The surface covered in these designs is a mostly helical face of an anti-sigma factor antagonist from Alphaproteobacteria, where nonpolar side chains lie among serines and charged residues. The binder is a nanobody with three binding loops, CDR1 to CDR3. All structures and binding outcomes here are computed, not measured.

Target: MSGTISVERSDKETVINIKGRFNFEMHSQFRTAYQEDTSKGQKGRKFVIDLSGTEYIDSSALGMLLLLREEAGTNESDIEIINAKPEIRKILETANFQRLFKIS

Starting nanobody: QVQLQESGGGLVQAGGSLRLSCATSTHLSSIELVAWFRQAPGKEREFVAVLFIEGGYTDYANSVKNRFTISRDNAKNTVYLQMNSLKPEDTAVYYCAALPKFRLGSGVVPKLNWGQGTQVTVSS

The predicted pose of the binder on its target:
Amino acid sequence: MSGTISVERSDKETVINIKGRFNFEMHSQFRTAYQEDTSKGQKGRKFVIDLSGTEYIDSSALGMLLLLREEAGTNESDIEIINAKPEIRKILETANFQRLFKIS
Amino acid sequence: QVQLQESGGGLVQAGGSLRLSCATSTHLSSIELVAWFRQAPGKEREFVAVLFIEGGYTDYANSVKNRFTISRDNAKNTVYLQMNSLKPEDTAVYYCAALPKFRLGSGVVPKLNWGQGTQVTVSS
Repeated sequence: MSGTISVERSDKETVINIKGRFNFEMHSQFRTAYQEDTSKGQKGRKFVIDLSGTEYIDSSALGMLLLLREEAGTNESDIEIINAKPEIRKILETANFQRLFKIS
Repeated sequence: QVQLQESGGGLVQAGGSLRLSCATSTHLSSIELVAWFRQAPGKEREFVAVLFIEGGYTDYANSVKNRFTISRDNAKNTVYLQMNSLKPEDTAVYYCAALPKFRLGSGVVPKLNWGQGTQVTVSS
């Protein structure tokens, strides 16, 4: 088991917390965390990916983030990635994710 | 950029089967993932299935689980969506999308490349 995902939902926002290893083994958990919000949701729902507990990320995880971006609809700037540890943040920035996501 | 061409759509009776093809302009080894999406008239585009090429990992939307299978043929640079037990609710334009592998530090913004779509119509 690579890691765990937990979700906090409010009226306008879904926060997905990822602990441990974020790789392809997490795919079903990650999709389950947001799929109701993208299938029922209208435009403008905010997604926040909290990486404070994330210790490892790879290219499959980057692909999962891109899939979420495509599934979330027309406002691609409404996905924020927060609290990445320095090594994780460097991977995201090297992949130019700051052009696709708000990273803070 | 990876160019994609979907094929295999058509009209089929409920309960029937179709196989969609997504031919890529590059070897599959240069691709991180291929995904299928679909869009029915008046609805938002929805996720159908994904294949992560290197690991072979697949996943599906709940609405198609156990009826659809994503697979690949490396020699033909093609990803397939086998659709069994089709329902009228599966009627949509089906799109494939691919994420090319990207090199860190390349300056290129990673994004999905999309095909033009193929129509699937399931009659009752």

Residues are numbered sequentially along each chain, not by an antibody scheme. Each mutant is made from and compared with the reference, the best design so far.

## Mutant 1

Q: Is there a predicted binding penalty from changing the binder's glutamate 32 to tryptophan?

A: None, and no bonus either. In CDR1, Glu32 hydrogen-bonds to target Ser59. Tryptophan gives up that bond but packs against Ser59 and Ser60, and the binder shifts, trading contacts elsewhere. The gains and losses may cancel.

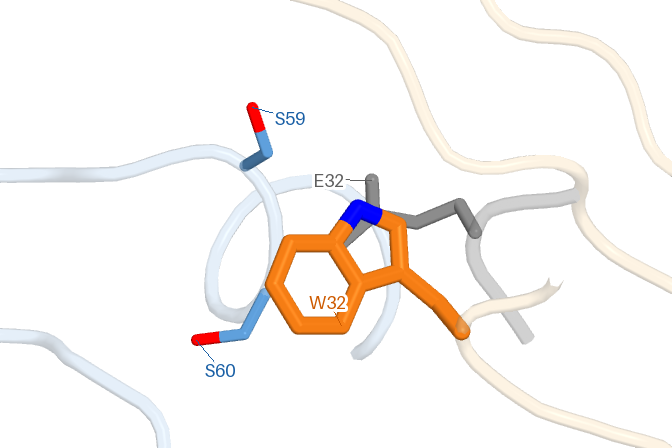
Glutamate 32 to tryptophan beside Ser59 and Ser60, with the old side chain gray, the new one orange and target residues blue. Dashes in these pictures mark polar contacts in a single prediction; a bond that most other predictions lack is treated as absent in the text.

## Mutant 2

Q: Would passing over leucine 112 to arginine, in CDR3, mean missing a better binder?

A: No, it is predicted to bind about the same. Arginine keeps leucine's packing on target Glu70 and adds a salt bridge. Binder Arg45 already pairs with that glutamate, and some packing is lost elsewhere, which may explain the lack of benefit.

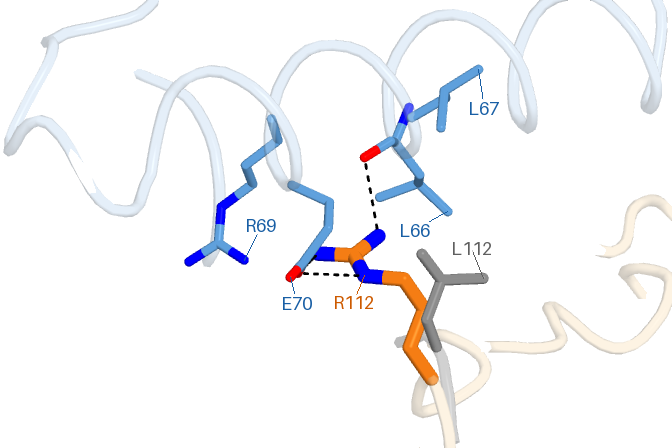
Leucine 112 to arginine, with target Leu66, Leu67, Arg69 and Glu70.

## Mutant 3

Q: Where does phenylalanine 52 to leucine, in CDR2, land relative to the reference?

A: Far above it in the predictions. Phenylalanine lies against target His27 and Ser60, whereas leucine meets His27 and Phe24. Exchanging a polar neighbor for an aromatic one plausibly suits a hydrophobic side chain. Binder Phe47 also gains target Leu67, though Arg45 loses a hydrogen bond to the target's Glu70 backbone. This mutant becomes the reference.

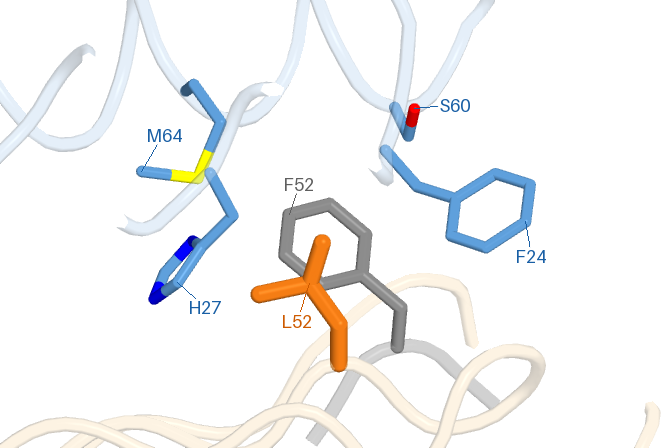
Phenylalanine 52 to leucine, with target Phe24, His27, Ser60 and Met64.

## Mutant 4

Q: Is predicted binding better after changing leucine 52 to tryptophan, or not?

A: Better, yes. Tryptophan retains target Phe24 and His27 and also reaches Met64, so its broad ring probably covers this patch more fully. Elsewhere, binder Leu33 picks up target Leu67 as Phe47 releases it, and Glu32 moves its hydrogen bond from the backbone of target Ser60 to the side chain. Trp52 is carried forward.

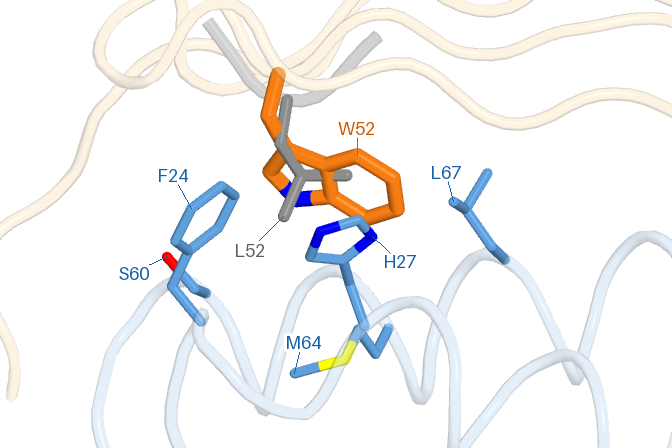
Leucine 52 to tryptophan, with target Phe24, His27, Ser60, Met64 and Leu67.

## Mutant 5

Q: How does leucine 104 to glycine, in CDR3, affect affinity?

A: Predicted affinity decreases. In the current reference, Leu104 nestles against target Asp58, Ser59, Leu62 and Ile91. Glycine has no side chain to fill that site and only grazes Thr94. New contacts elsewhere along CDR3 apparently fail to compensate.

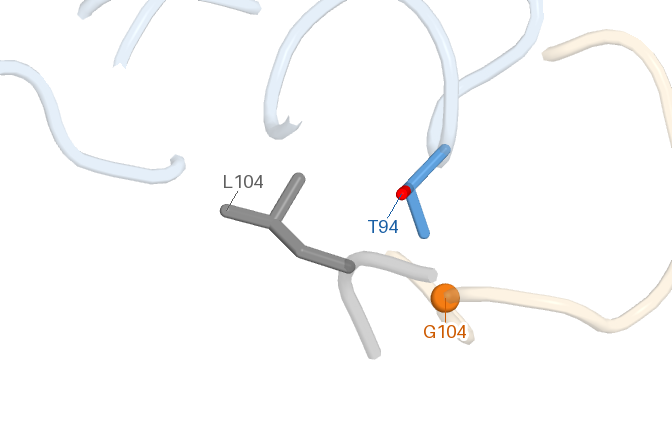
Leucine 104 to glycine near target Thr94, with the old binder overlaid on the new pose.

## Mutant 6

Q: How does the substitution of tryptophan 52 to isoleucine alter the interaction?

A: The modelled interaction is greatly diminished. The binder shifts, and residue 52 leaves target Phe24, His27 and Met64 for Ala95. Since leucine serves well here, hydrophobicity alone seems insufficient; isoleucine's branch next to the backbone may fit poorly.

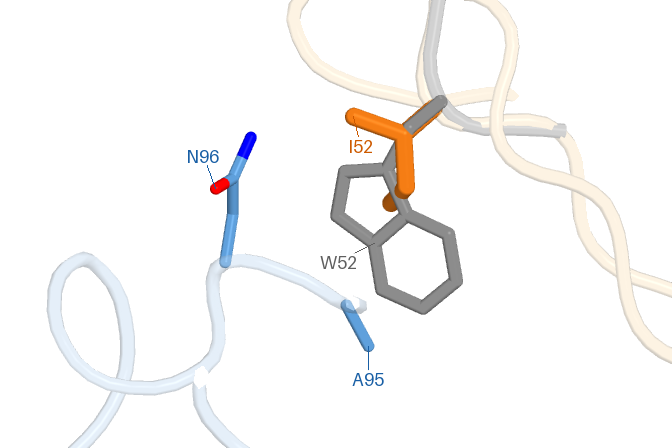
Tryptophan 52 to isoleucine near target Ala95 and Asn96, with the old binder overlaid on the new pose.

## Mutant 7

Q: Does glycine 107 to phenylalanine, in CDR3, carry a binding penalty?

A: No penalty is predicted, nor any gain. Glycine only brushes target Thr94, and the new ring finds no lasting partner. A hydrophobic group presumably adds little unless it has a surface to cover.

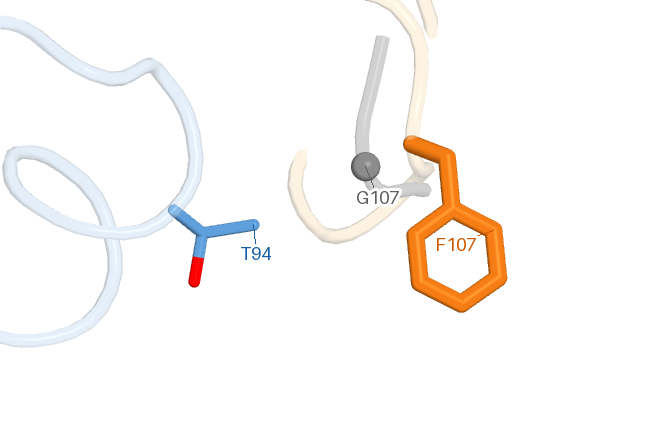
Glycine 107 to phenylalanine, with target Thr94.

## Mutant 8

Q: Would dropping leucine 104 to histidine from the panel mean missing a better binder?

A: No, predicted binding declines sharply. Histidine rests on target Thr94 instead of occupying leucine's site by Leu62 and Ile91, and binder Glu32 loses its bond to target Ser60. A flat, polar ring seems a poor replacement for an aliphatic chain here.

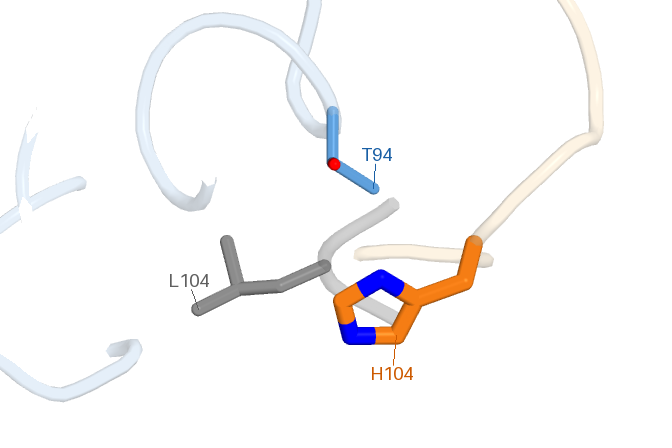
Leucine 104 to histidine near target Thr94, with the old binder overlaid on the new pose.

## Mutant 9

Q: Where does leucine 33 to serine, in CDR1, stand against the reference?

A: Below it, as modelled. Leucine covers target Gly63 and Leu67, while serine makes no persistent contact. A glycine leaves room on a helix for a partner's side chain, and serine is probably too short and polar to use it.

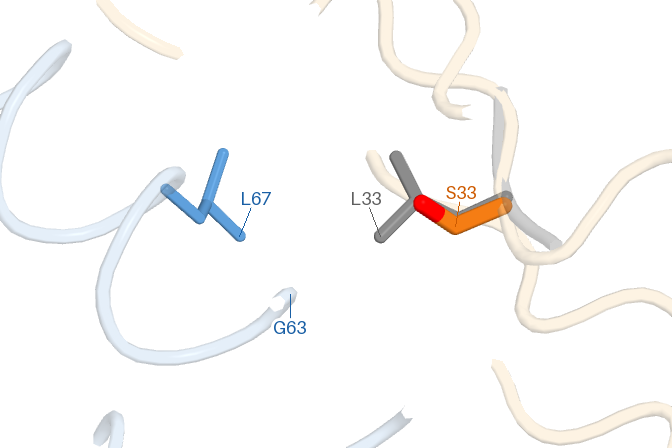
Leucine 33 to serine, with target Gly63 and Leu67.

## Mutant 10

Q: Does lysine 111 to phenylalanine, in CDR3, improve binding?

A: No, predicted binding is essentially unchanged. Lysine has no regular contact with the target, and phenylalanine merely skims its Leu66. This position appears too peripheral for the change to matter.

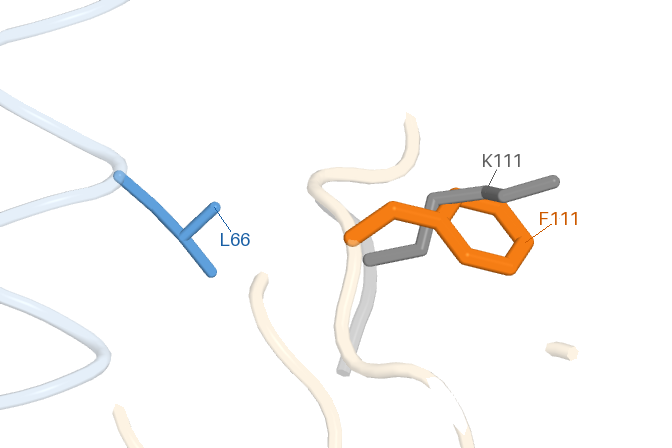
Lysine 111 to phenylalanine, with target Leu66.

## Mutant 11

Q: What is the effect on affinity of proline 110 to asparagine, in CDR3?

A: Computed affinity falls. Proline sits against target Leu66, Ala95 and Phe97, whereas asparagine makes only glancing contact with Leu66 and Leu100. A polar amide is likely a poor match for this nonpolar patch, and losing proline's ring may also loosen the loop.

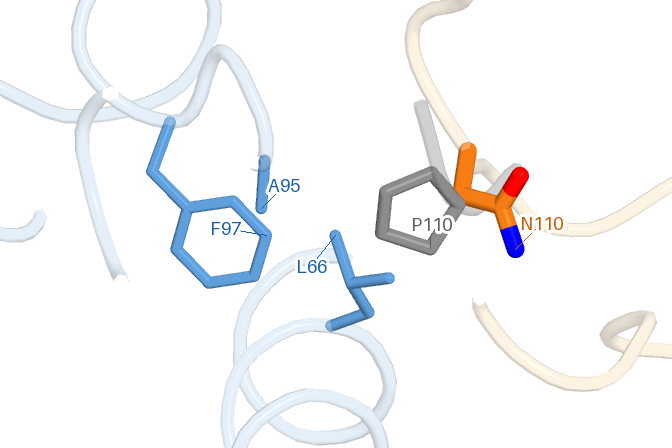
Proline 110 to asparagine, with target Leu66, Ala95 and Phe97.

## Mutant 12

Q: What does leucine 104 to alanine do to the interaction?

A: It is predicted to weaken greatly. Alanine, like glycine, gives up the site by target Leu62 and Ile91 and scarcely reaches Thr94. Together with histidine, these results suggest a need for both leucine's reach and its nonpolar shape. The contacts do not explain why alanine costs more than glycine.

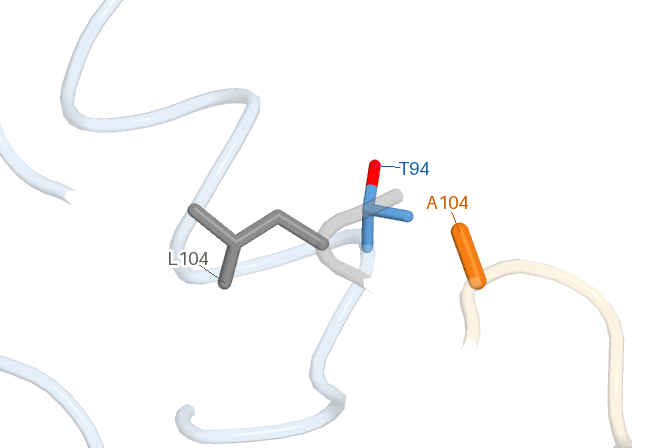
Leucine 104 to alanine near target Thr94, with the old binder overlaid on the new pose.

## Mutant 13

Q: Is any penalty expected from glycine 105 to tyrosine, in CDR3?

A: None, though no bonus is expected either. Glycine makes slight contact with target Thr94, while tyrosine lies against Lys90 and Ile91. The contacts leave it unclear why this extra packing brings no gain.

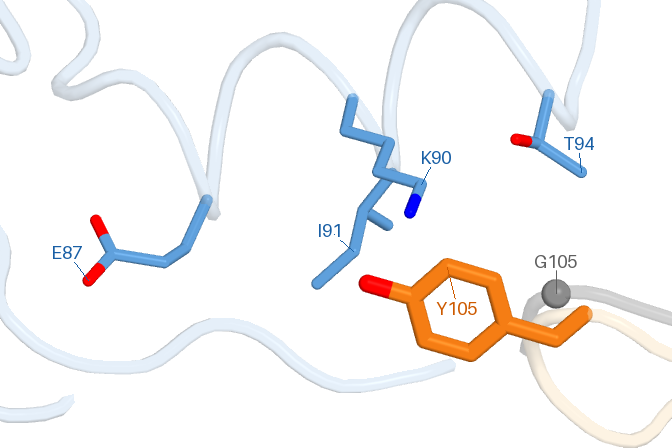
Glycine 105 to tyrosine, with target Glu87, Lys90, Ile91 and Thr94.

## Mutant 14

Q: Would setting aside glutamate 32 to tyrosine mean overlooking a better binder?

A: No, its predicted binding is far worse. Glu32 now hydrogen-bonds to both Ser59 and Ser60 of the target, and tyrosine offers only packing on Ser59. Losing those bonds is a likely cause. Tryptophan was tolerated here, but in an earlier reference and with a shifted pose, so the cost may depend on context.

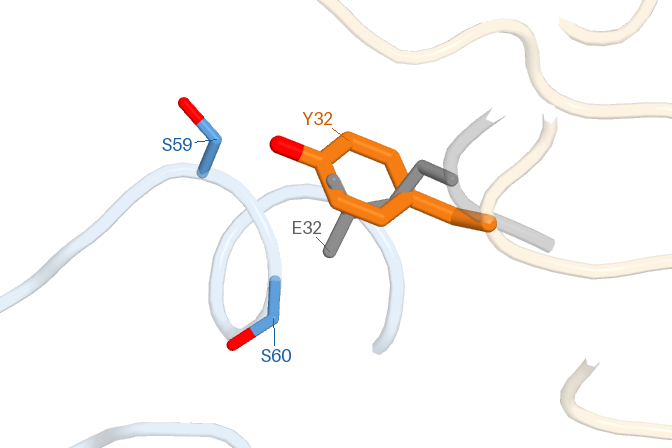
Glutamate 32 to tyrosine, with target Ser59 and Ser60.

## Mutant 15

Q: Where does tyrosine 57 to methionine, in CDR2, fall relative to the reference?

A: On par, by prediction. Both side chains lie against target Phe24 and His27. Methionine's flexible, sulfur-containing chain generally packs well on rings, so neither tyrosine's aromaticity nor its hydroxyl appears essential.

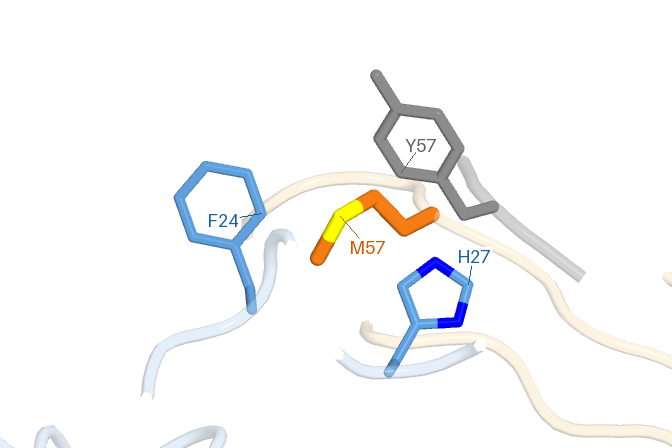
Tyrosine 57 to methionine, with target Phe24 and His27.

## Mutant 16

Q: Is binding better after phenylalanine 102 to proline, in CDR3, or not?

A: Not better; it is predicted to be much worse. Phenylalanine spans target Ser59 and Leu62, but proline keeps only Ser59. Binder Leu104 also loses target Ile91, and Pro110 loses Leu66, suggesting that proline both removes a hydrophobic contact and distorts the loop.

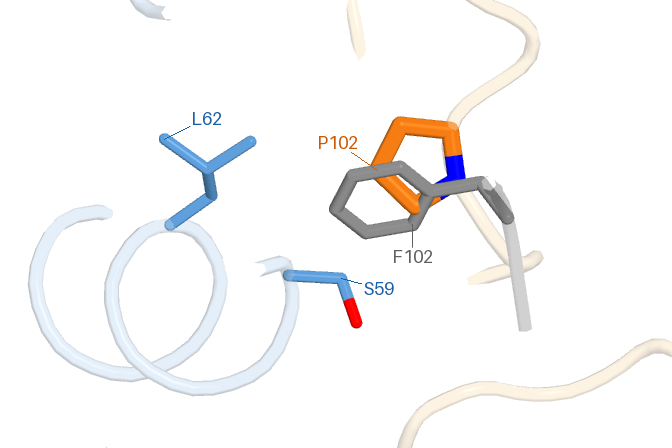
Phenylalanine 102 to proline, with target Ser59 and Leu62.

## The resulting design

The best design is mutant 4, which differs from the start only by phenylalanine 52 to tryptophan, reached by way of leucine. It is predicted to bind far better than the start, and its interface is modelled with confidence.

Final nanobody: QVQLQESGGGLVQAGGSLRLSCATSTHLSSIELVAWFRQAPGKEREFVAVLWIEGGYTDYANSVKNRFTISRDNAKNTVYLQMNSLKPEDTAVYYCAALPKFRLGSGVVPKLNWGQGTQVTVSS

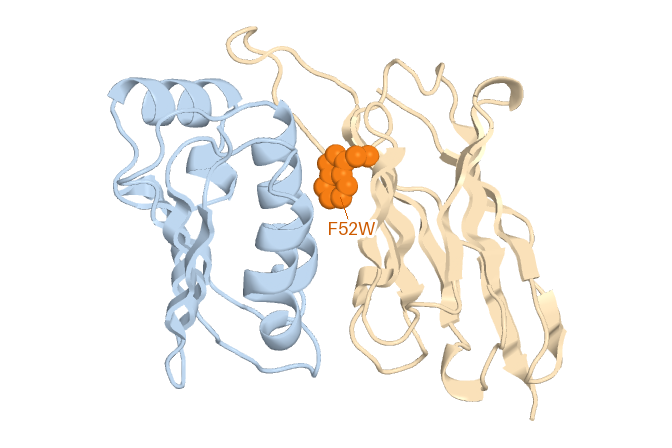
The whole final complex, with the target pale blue, the binder pale orange and the substituted side chain, Trp52, as orange spheres.

## What this target wants

The predictions favor hydrophobic side chains shaped to particular patches. Binder position 52 does best with tryptophan against target Phe24, His27 and Met64, while neighboring position 57 accepts tyrosine or methionine. Binder Leu33 covers target Gly63 and Leu67. In CDR3, Phe102 meets target Leu62, Leu104 fills the site by Leu62 and Ile91, and Pro110 sits on Leu66, Ala95 and Phe97.

The favored polar contact is binder Glu32 bonding to target Ser59 and Ser60. The framework's Arg45 and Glu44 also form salt bridges with target Glu70 and Lys43, respectively, though neither is tested by substitution.

The predictions argue against isoleucine at binder position 52, tyrosine at 32, proline at 102, and small or polar replacements at 33, 104 and 110. Aromatic rings at 105, 107 or 111 and arginine at 112 are tolerated, but bring no expected gain.